# Minibinder edits against a HEAT repeat domain-containing protein

The target was a HEAT repeat domain-containing protein from Hyphomicrobiales.

Target sequence: MYIEKDALVGRCEPVSARVVRAAHLARQCVDQHQPDQVRAQAEAALTLLLDDPSPKVRMAMADVLSTSVHSPLHIVTALVADQPEVAGYILARSTLLNDADLIDRVAYGAPTMQVLIAARPHVSFAVSAAIAELGSNDAVD

Starting minibinder: MSASQEWRVRFYPVYRRARRLVLETGAGTDEEIARLIRRRIGPEVPLSDEEIRELVRWLLFALSL

Structure prediction before any mutation:
């Protein structure tokens, strides 16, 4: 076995170092000036970091990935399903989620998720209608 | 989204389970990993031979880091 369990879970380093590394890998992953191999390696490392026990590490990558159209969709999809502090970056900012995903979260999500979706700089008519009809009073505020 | 991105969204949960099994068992070759997926995940998740080969490729790349 050539893989250490700790390396895949990321428990060997302090949280602050893992936060810095997660943000750096996220920037490399979405930077179209990077060689394909560098981006693929960053993507693979970020995929492992989805299992990092610290929400601060997952928040760091979500923050960077939330603003790029080049973010890997499987990572964004996992982050939006994460706890509110992590998912909030994706829900408030990412253009990679389709209307069906956003409408589901308005319809069935916690009130904090609905407020984040309503605060997006731009929402489609379909999402706006869902907020008005299905959302909680907090989201409408 | 590209076909590759759609595939990874669909199969990430299987990939994650397979990765955990590899870590637990010490499987290190493509044949060992494929057999592990068929035996431990296959009963719950129908997987074609092509899907298994692609999962093994994805896992081996991740394991090389």
């Amino acid at each position: 076995m050539y893989i250490e369990k700790d390396a895949l879970v990321g428990r060997c380093e302090p949280v602050s170092a893992r936060v810095v590394r997660a943000a750096h890998l996220a920037r490399q992953c979405v930077d179209q000036h990077q060689p394909d191999q560098v981006r693929a390696q960053a993507e693979a490392a970020l995929t492992l970091l989805l299992d990092d026990p610290s929400p601060k590490v997952r928040m760091a990558m979500a923050d960077v990935l939330s603003t790029s159209v080049h973010s890997p969709l499987h990572i964004v999809t996992a982050l939006v399903a994460d706890q509110p502090e992590v998912a909030g970056y994706i829900l408030a900012r990412s253009t990679l989620l389709n209307d069906a995903d956003l409408i589901d979260r308005v319809a069935y999500g916690a009130p904090t998720m609905q407020v984040l979706i309503a605060a997006r700089p731009h929402v489609s008519f379909a999402v706006s209608a869902a907020i008005a009809e299905l959302g909680s009073n907090d989201a409408v505020d | 989204m590209s076909a590759s991105q759609e595939w990874r969204v669909r199969f990430y949960p299987v990939y994650r389970r397979a990765r955990r099994l590899v870590l637990e068992t010490g499987a290190g070759t493509d044949e060992e990993i494929a057999r592990l997926i068929r035996r431990r995940i296959g009963p719950e998740v129908p997987l074609s031979d092509e899907e298994i080969r692609e999962l093994v490729r994805w896992l081996l790349f991740a394991l090389s880091l």

All structures and effects on binding described here were computed, and none was tested by experiment.

## Helix 3 and the loops

The first variant made the edit F61L in the starting design, which served as the reference. Binder Phe61, in helix 3, had rested on target Ala40, Gln41 and Ala44. The edit was predicted to diminish binding greatly. No reliable binding mode emerged, suggesting that in this background the smaller leucine could not replace the ring's broad cover of the alanines.

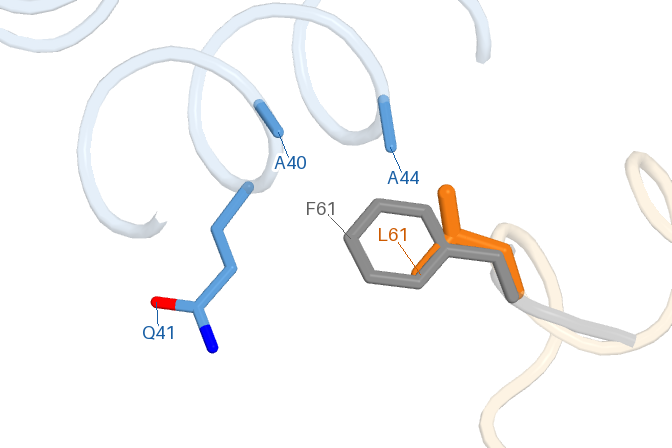
F61L overlaid on the reference pose beside target Ala40, Gln41 and Ala44, with the old side chain gray, the new one orange and target residues blue. Each close-up shows one of several predicted models, with close polar atoms joined by dashes; the text follows the consensus of the predictions, so the two can differ.

A27F and L65W enlarged two binder loop residues. Ala27 had no persistent target contact, while the C-terminal Leu65 lay against target Gln41, Ala44 and Ala45. Together they were predicted to be strongly deleterious. The binder's placement became uncertain, and either ring may have been too bulky.

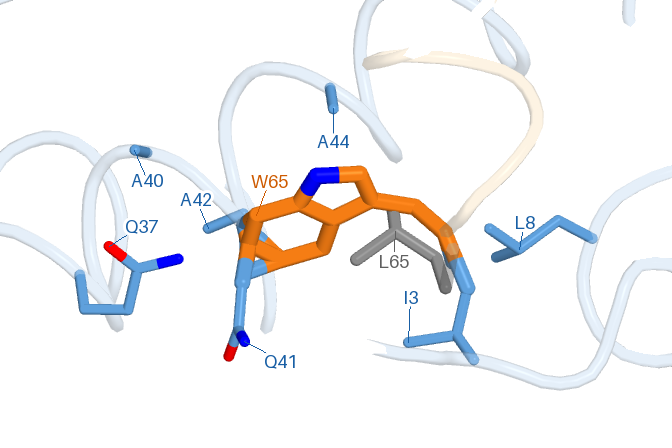
L65W among target residues including Leu8, Gln41 and Ala44.

S64T added a methyl group near the end of binder helix 3, where Ser64 had no regular contact with the target. Predicted binding fell sharply, and the complex could not be modeled with confidence. The contacts did not explain this, although threonine's branched side chain generally suits helices poorly.

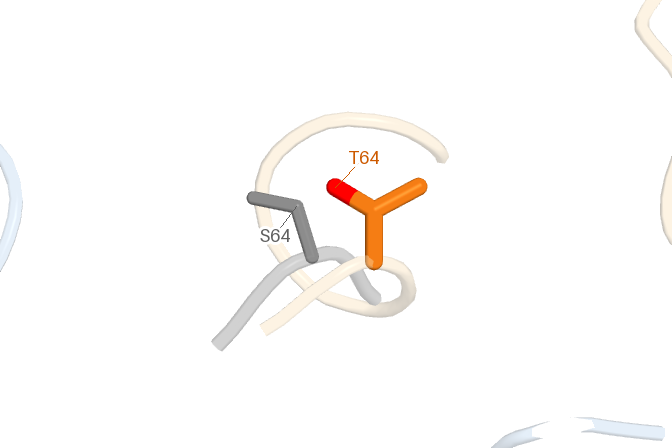
S64T overlaid on the reference pose, with no target residue close enough to be drawn.

F11I in helix 1 was paired with W58F in helix 3. Binder Phe11 did not steadily touch the target, but Trp58 leaned on target His74. The pair was predicted to diminish binding severely and gave no dependable pose. Shrinking these side chains may have loosened the binder's own packing, its hold on the histidine, or both.

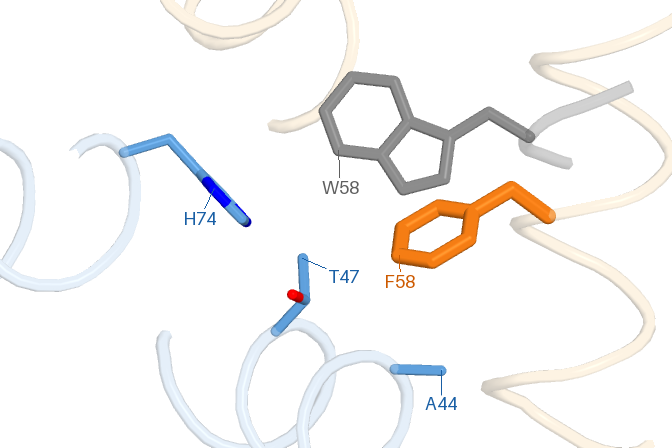
W58F near target Ala44, Thr47 and His74.

M1W and G26W placed tryptophans in the binder's loops. Met1 had touched target Leu73, and Gly26 had no consistent partner. This variant was predicted to be highly deleterious. It found no clear position on the target, perhaps because of the added bulk or the loss of glycine's backbone freedom.

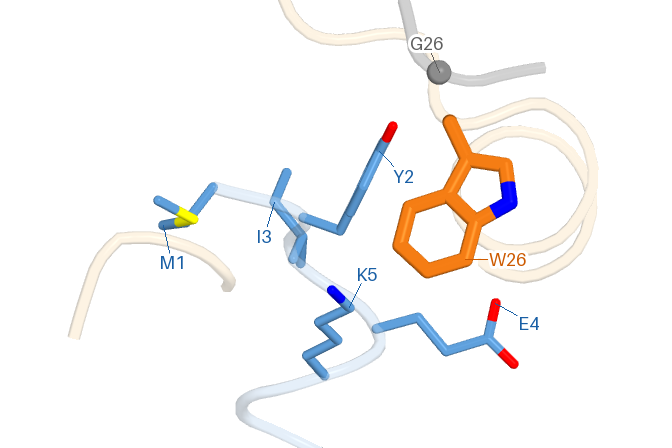
G26W beside the target's N-terminal stretch, Met1 to Lys5.

## Helix 1 and the chain ends

M1D and Y12K introduced charges into the binder. Met1 had met target Leu73, and Tyr12 in helix 1 had spread across target Thr47, Leu50 and His74. A large loss of binding was predicted, with no trustworthy pose. Lysine would be a poor substitute for a ring on this partly nonpolar patch, but the aspartate may also have contributed.

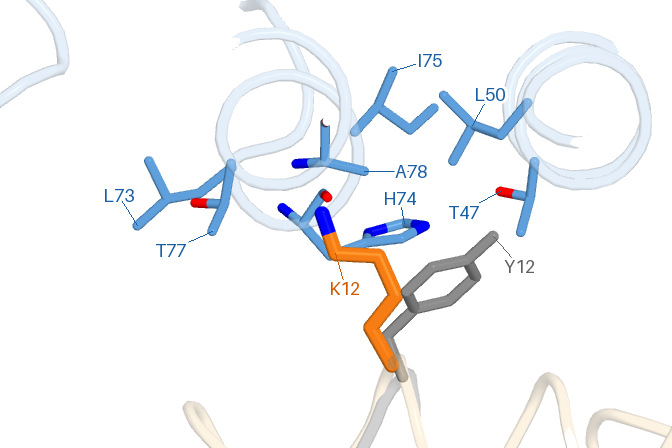
Y12K overlaid on the reference pose near target Thr47, Leu50 and His74.

V9I added one carbon to binder Val9, which sat in helix 1 against target Leu73 and His74. The edit was predicted to diminish binding greatly. The binder no longer docked convincingly, which suggested little spare room at this site.

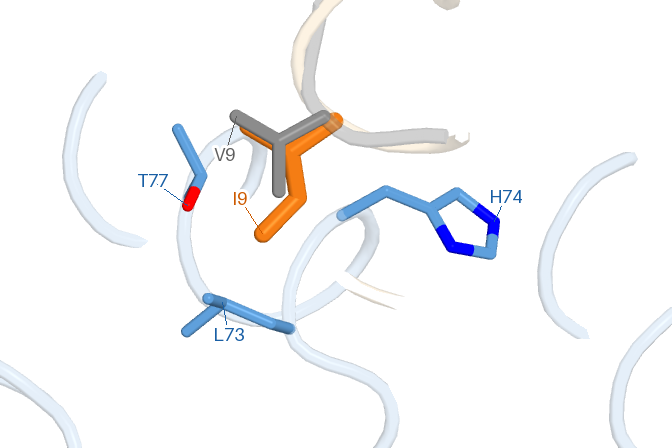
V9I overlaid on the reference pose beside target Leu73, His74 and Thr77.

V9R and L65P changed that same valine and binder Leu65, the neighbor of target Gln41, Ala44 and Ala45. The combination was predicted to be strongly deleterious, and no reliable complex resulted. A long, charged arginine could have fitted badly beside target Leu73, or proline could have distorted the end of helix 3.

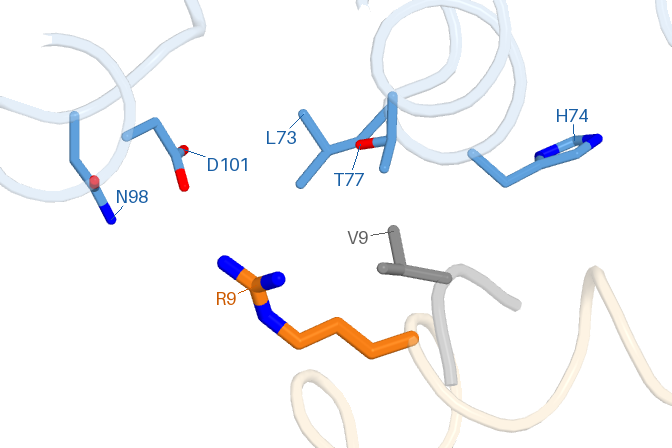
V9R overlaid on the reference pose near target Leu73, His74, Thr77 and Asp101.

L65T alone put a smaller, polar residue where binder Leu65 had covered target Gln41, Ala44 and Ala45. It was predicted to be neutral, and the reference stayed the same. Thr65 retained only the Gln41 contact, so the terminal residue's reach to the alanines appeared dispensable.

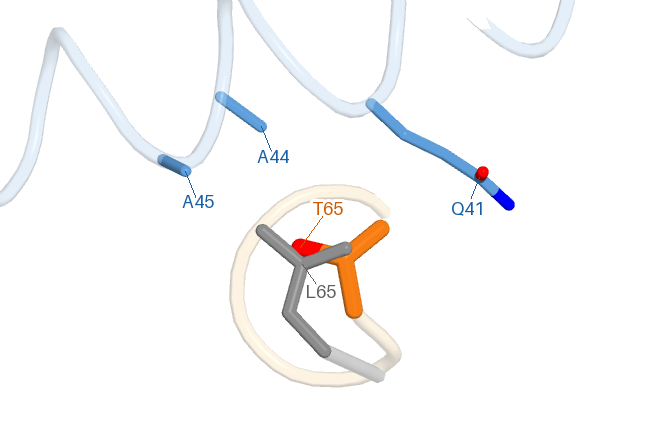
L65T beside target Gln41, Ala44 and Ala45.

## The faces of helices 1 and 3

Q5I and L23F lay toward opposite ends of binder helix 1, where Gln5 touched target Leu73 and Leu23 touched target Leu8. They were predicted to diminish binding severely. The pose was unresolved, so the contacts could not show which edit was responsible. Greater hydrophobicity or size apparently did not ensure a better fit.

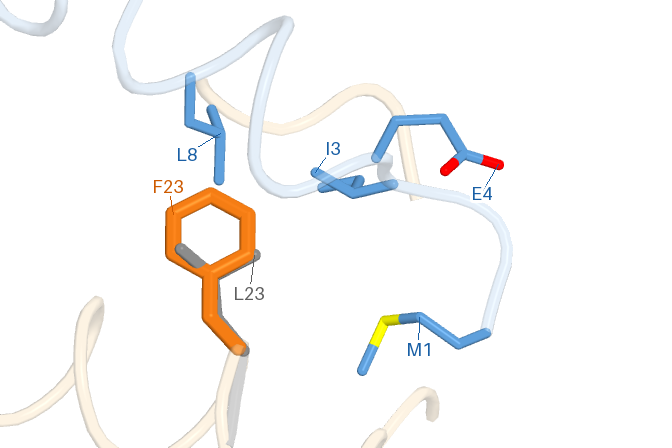
L23F overlaid on the reference pose near target Met1, Ile3, Glu4 and Leu8.

V9S made binder position 9 smaller and polar, removing the valine that met target Leu73 and His74. The prediction was strongly deleterious, without a credible binding mode. Serine probably offered too little nonpolar surface. Taken with V9I, this pointed to a narrow size preference.

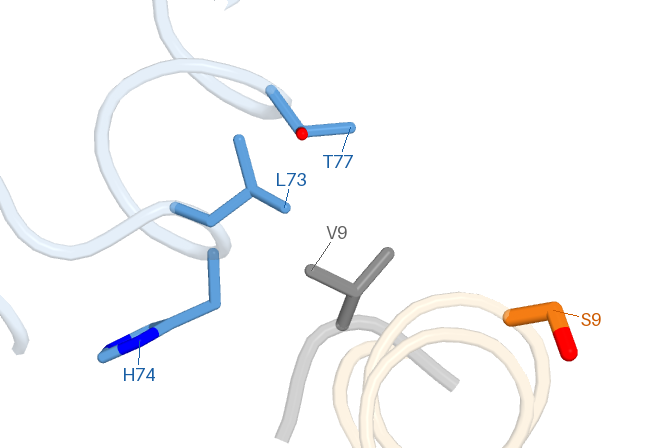
V9S overlaid on the reference pose beside target Leu73, His74 and Thr77.

R16H was combined with F61L. Binder Arg16 had packed against target Asp51 and formed a salt bridge with it, while Phe61 covered target Ala40, Gln41 and Ala44. Predicted binding dropped steeply, and the placement was unreliable. Histidine, shorter and mostly uncharged, would struggle to keep the salt bridge, but F61L alone had already caused a large predicted loss.

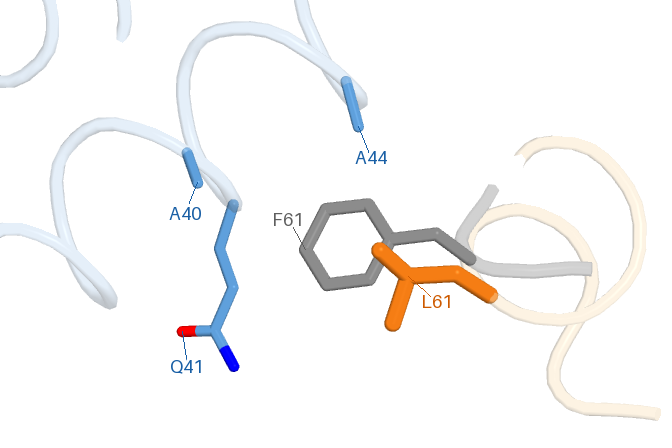
F61L overlaid on the reference pose near target Ala40, Gln41 and Ala44.

V9Y and L63F added aromatic rings to both binder helices. Val9 had contacted target Leu73 and His74, whereas Leu63 had no stable target contact. The variant was predicted to be highly deleterious and lacked a well-defined pose. Crowding at position 9 was plausible, though an effect of Phe63 could not be excluded.

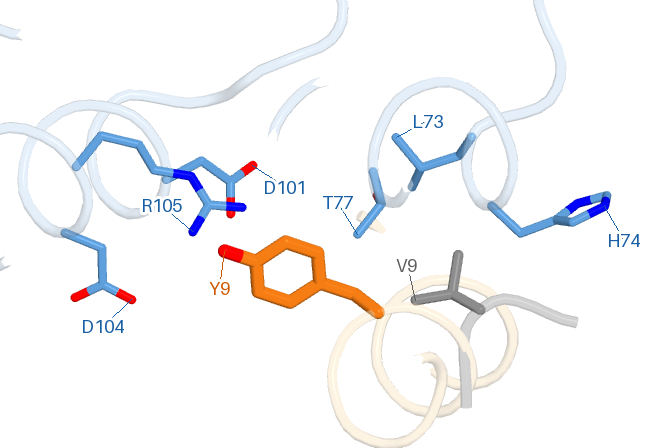
V9Y among target residues including Leu73, His74, Thr77 and Asp101.

V9I returned alongside L65A, enlarging the binder residue at target Leu73 and His74 and trimming the one at target Gln41, Ala44 and Ala45. This pairing was predicted to diminish binding greatly. Docking was again uncertain, as with V9I alone, so the shorter terminal side chain seemed to offer no rescue.

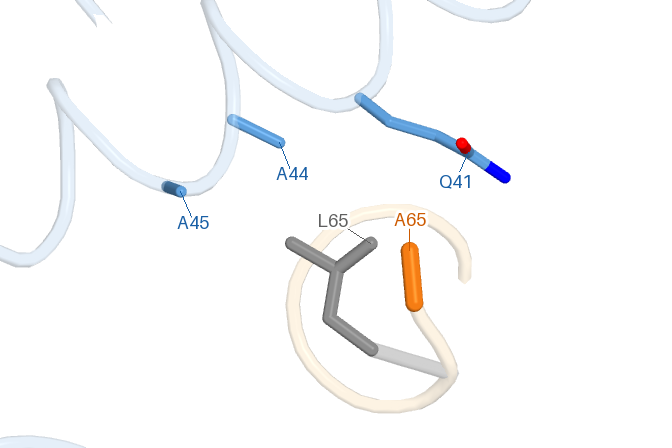
L65A overlaid on the reference pose beside target Gln41, Ala44 and Ala45.

R8K and A62G came next. Binder Arg8 in helix 1 had formed a salt bridge with target Glu43 and rested on His74, while Ala62 in helix 3 had no lasting target contact. The pair was predicted to boost binding and became the reference. Lys8 preserved both of the arginine's interactions, and Gly62 just grazed target Leu48. Binder Arg16 lost its packing on target Asp51 but kept the salt bridge. Removing the alanine's methyl may have let helix 3 settle differently, although neither edit was tested alone.

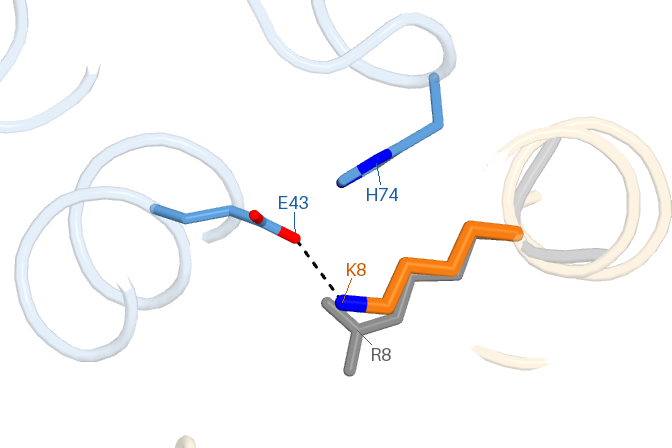
R8K with target Glu43 and His74.

## The target surface from Ala40 to Leu48

F61L and L65T were then made together in the reference carrying Lys8 and Gly62. Binder Phe61 lay on target Ala40, Gln41 and Ala44, and Leu65 on Ala44 and Ala45. The edits were predicted to be beneficial, and both were carried forward. Leu61 kept the ring's partners, Thr65 touched target Gln41, and the binder shifted. Binder Trp58 gained contact with target Thr47 and binder Leu63 with target Leu48, while binder Arg19 lost its salt bridge to target Asp51.

The smaller side chains may have allowed helix 3 to lie closer to the target. In the starting design, F61L had been predicted to be strongly deleterious and L65T neutral, so the benefit apparently depended on their pairing, the earlier edits, or both.

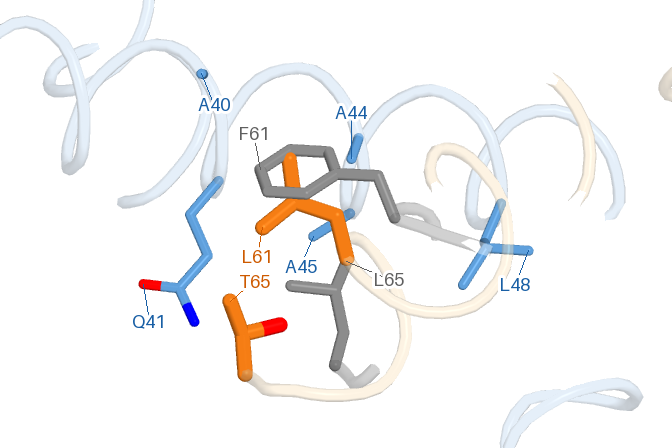
F61L and L65T near target Ala40, Gln41, Ala44, Ala45 and Leu48.

Y15F removed the hydroxyl from binder Tyr15, a helix 1 residue resting on target Thr47. It was predicted to boost binding and joined the reference. Phe15 kept that contact and also reached target Leu48. A wholly nonpolar ring probably suited the threonine methyl and the leucine better, with no hydroxyl to strip of water.

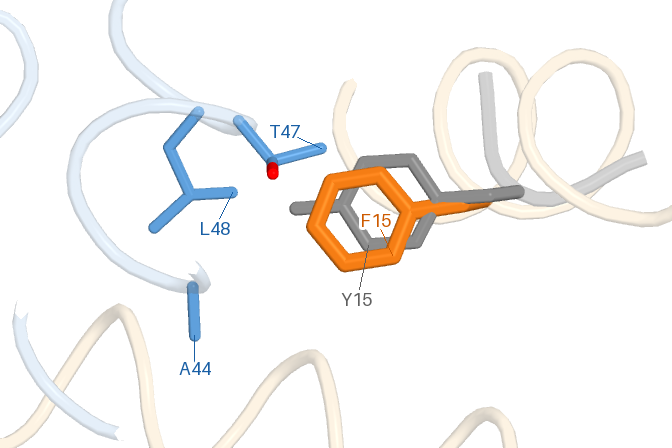
Y15F beside target Ala44, Thr47 and Leu48.

## Binder position 9 and the loop after helix 1

V9F placed a ring where binder Val9 still met target Leu73 and His74. The edit was predicted to be strongly deleterious. Phe9 touched target His74 and Thr77 but no longer Leu73. At the other end, binder Thr65 lost its contact with target Gln41, which instead formed a hydrogen bond with binder Ser64. The ring seemed too large for valine's place, and the new contacts evidently did not compensate.

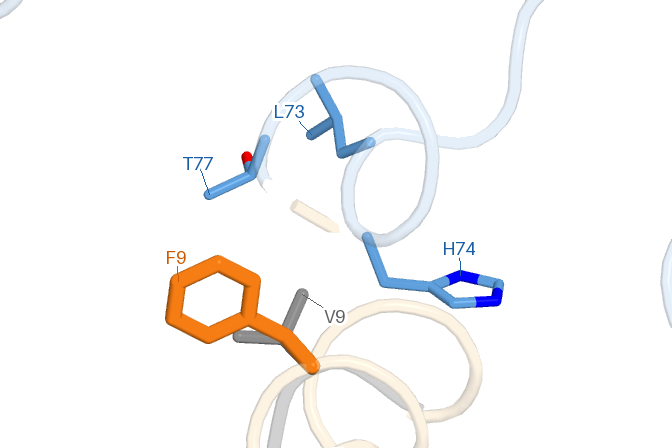
V9F beside target Leu73, His74 and Thr77.

G26A and A27S altered the binder loop. In this reference, Gly26 made a backbone hydrogen bond to target Tyr2, and Ala27 had no steady partner. The pair was predicted to diminish binding greatly, leaving no dependable pose. The loop may need glycine's flexibility, though position 26 was never edited alone.

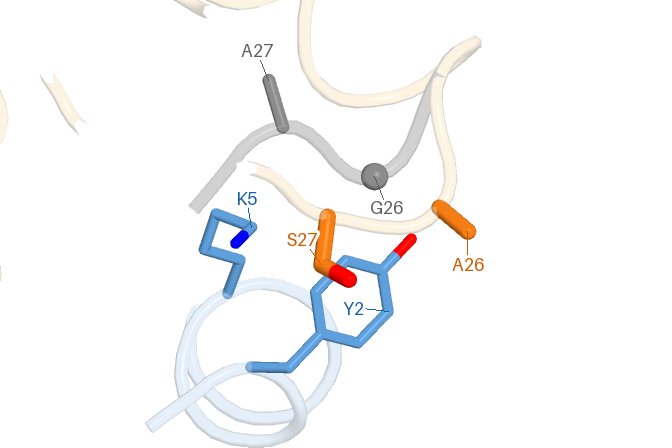
G26A and A27S overlaid on the reference pose near target Tyr2 and Lys5.

## What the predictions favor

The best design carried R8K, Y15F, F61L, A62G and L65T. Its interface was modeled with confidence, and it was predicted to bind far better than the starting design.

Final minibinder: MSASQEWKVRFYPVFRRARRLVLETGAGTDEEIARLIRRRIGPEVPLSDEEIRELVRWLLLGLST

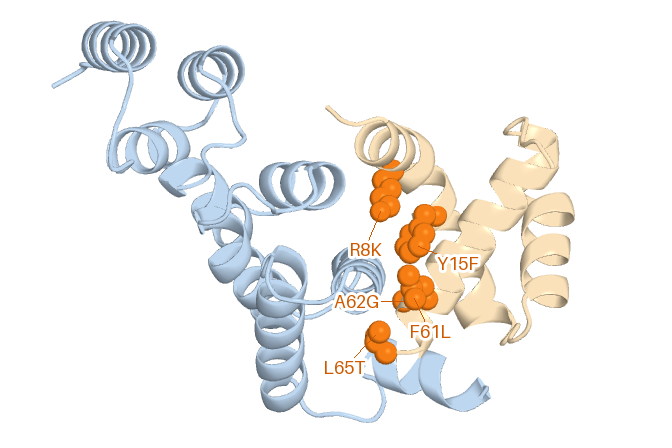
The final complex, with the target pale blue, the binder pale orange and side chains that differ from the start as orange spheres.

On binder helix 1, the predictions favored valine at position 9 against target Leu73 and His74, tyrosine at 12 over target Thr47, Leu50 and His74, and phenylalanine at 15 against target Thr47 and Leu48. Positive side chains flanked these residues. Binder Lys8 paired with target Glu43, binder Arg16 paired with target Asp51, and binder Arg19 formed a hydrogen bond with the backbone of target Leu48. Further along, binder Leu23 met target Lys5 and Val9, and binder Gly26 bonded to target Tyr2.

On helix 3, binder Trp58 spanned target Ala44, Thr47 and His74, and binder Leu63 met target Leu8 and Leu48. The target surface around Ala40, Gln41 and Ala44 suited a compact set of binder residues, Leu61, Gly62 and Thr65, with leucine favored only in combination.

The predictions argued most clearly against replacing binder Val9, whether with a larger residue or a smaller, polar one. They also disfavored threonine at binder position 64 and, on the evidence of paired edits only, bulky loop residues and the loss of binder Tyr12, Gly26 or Trp58.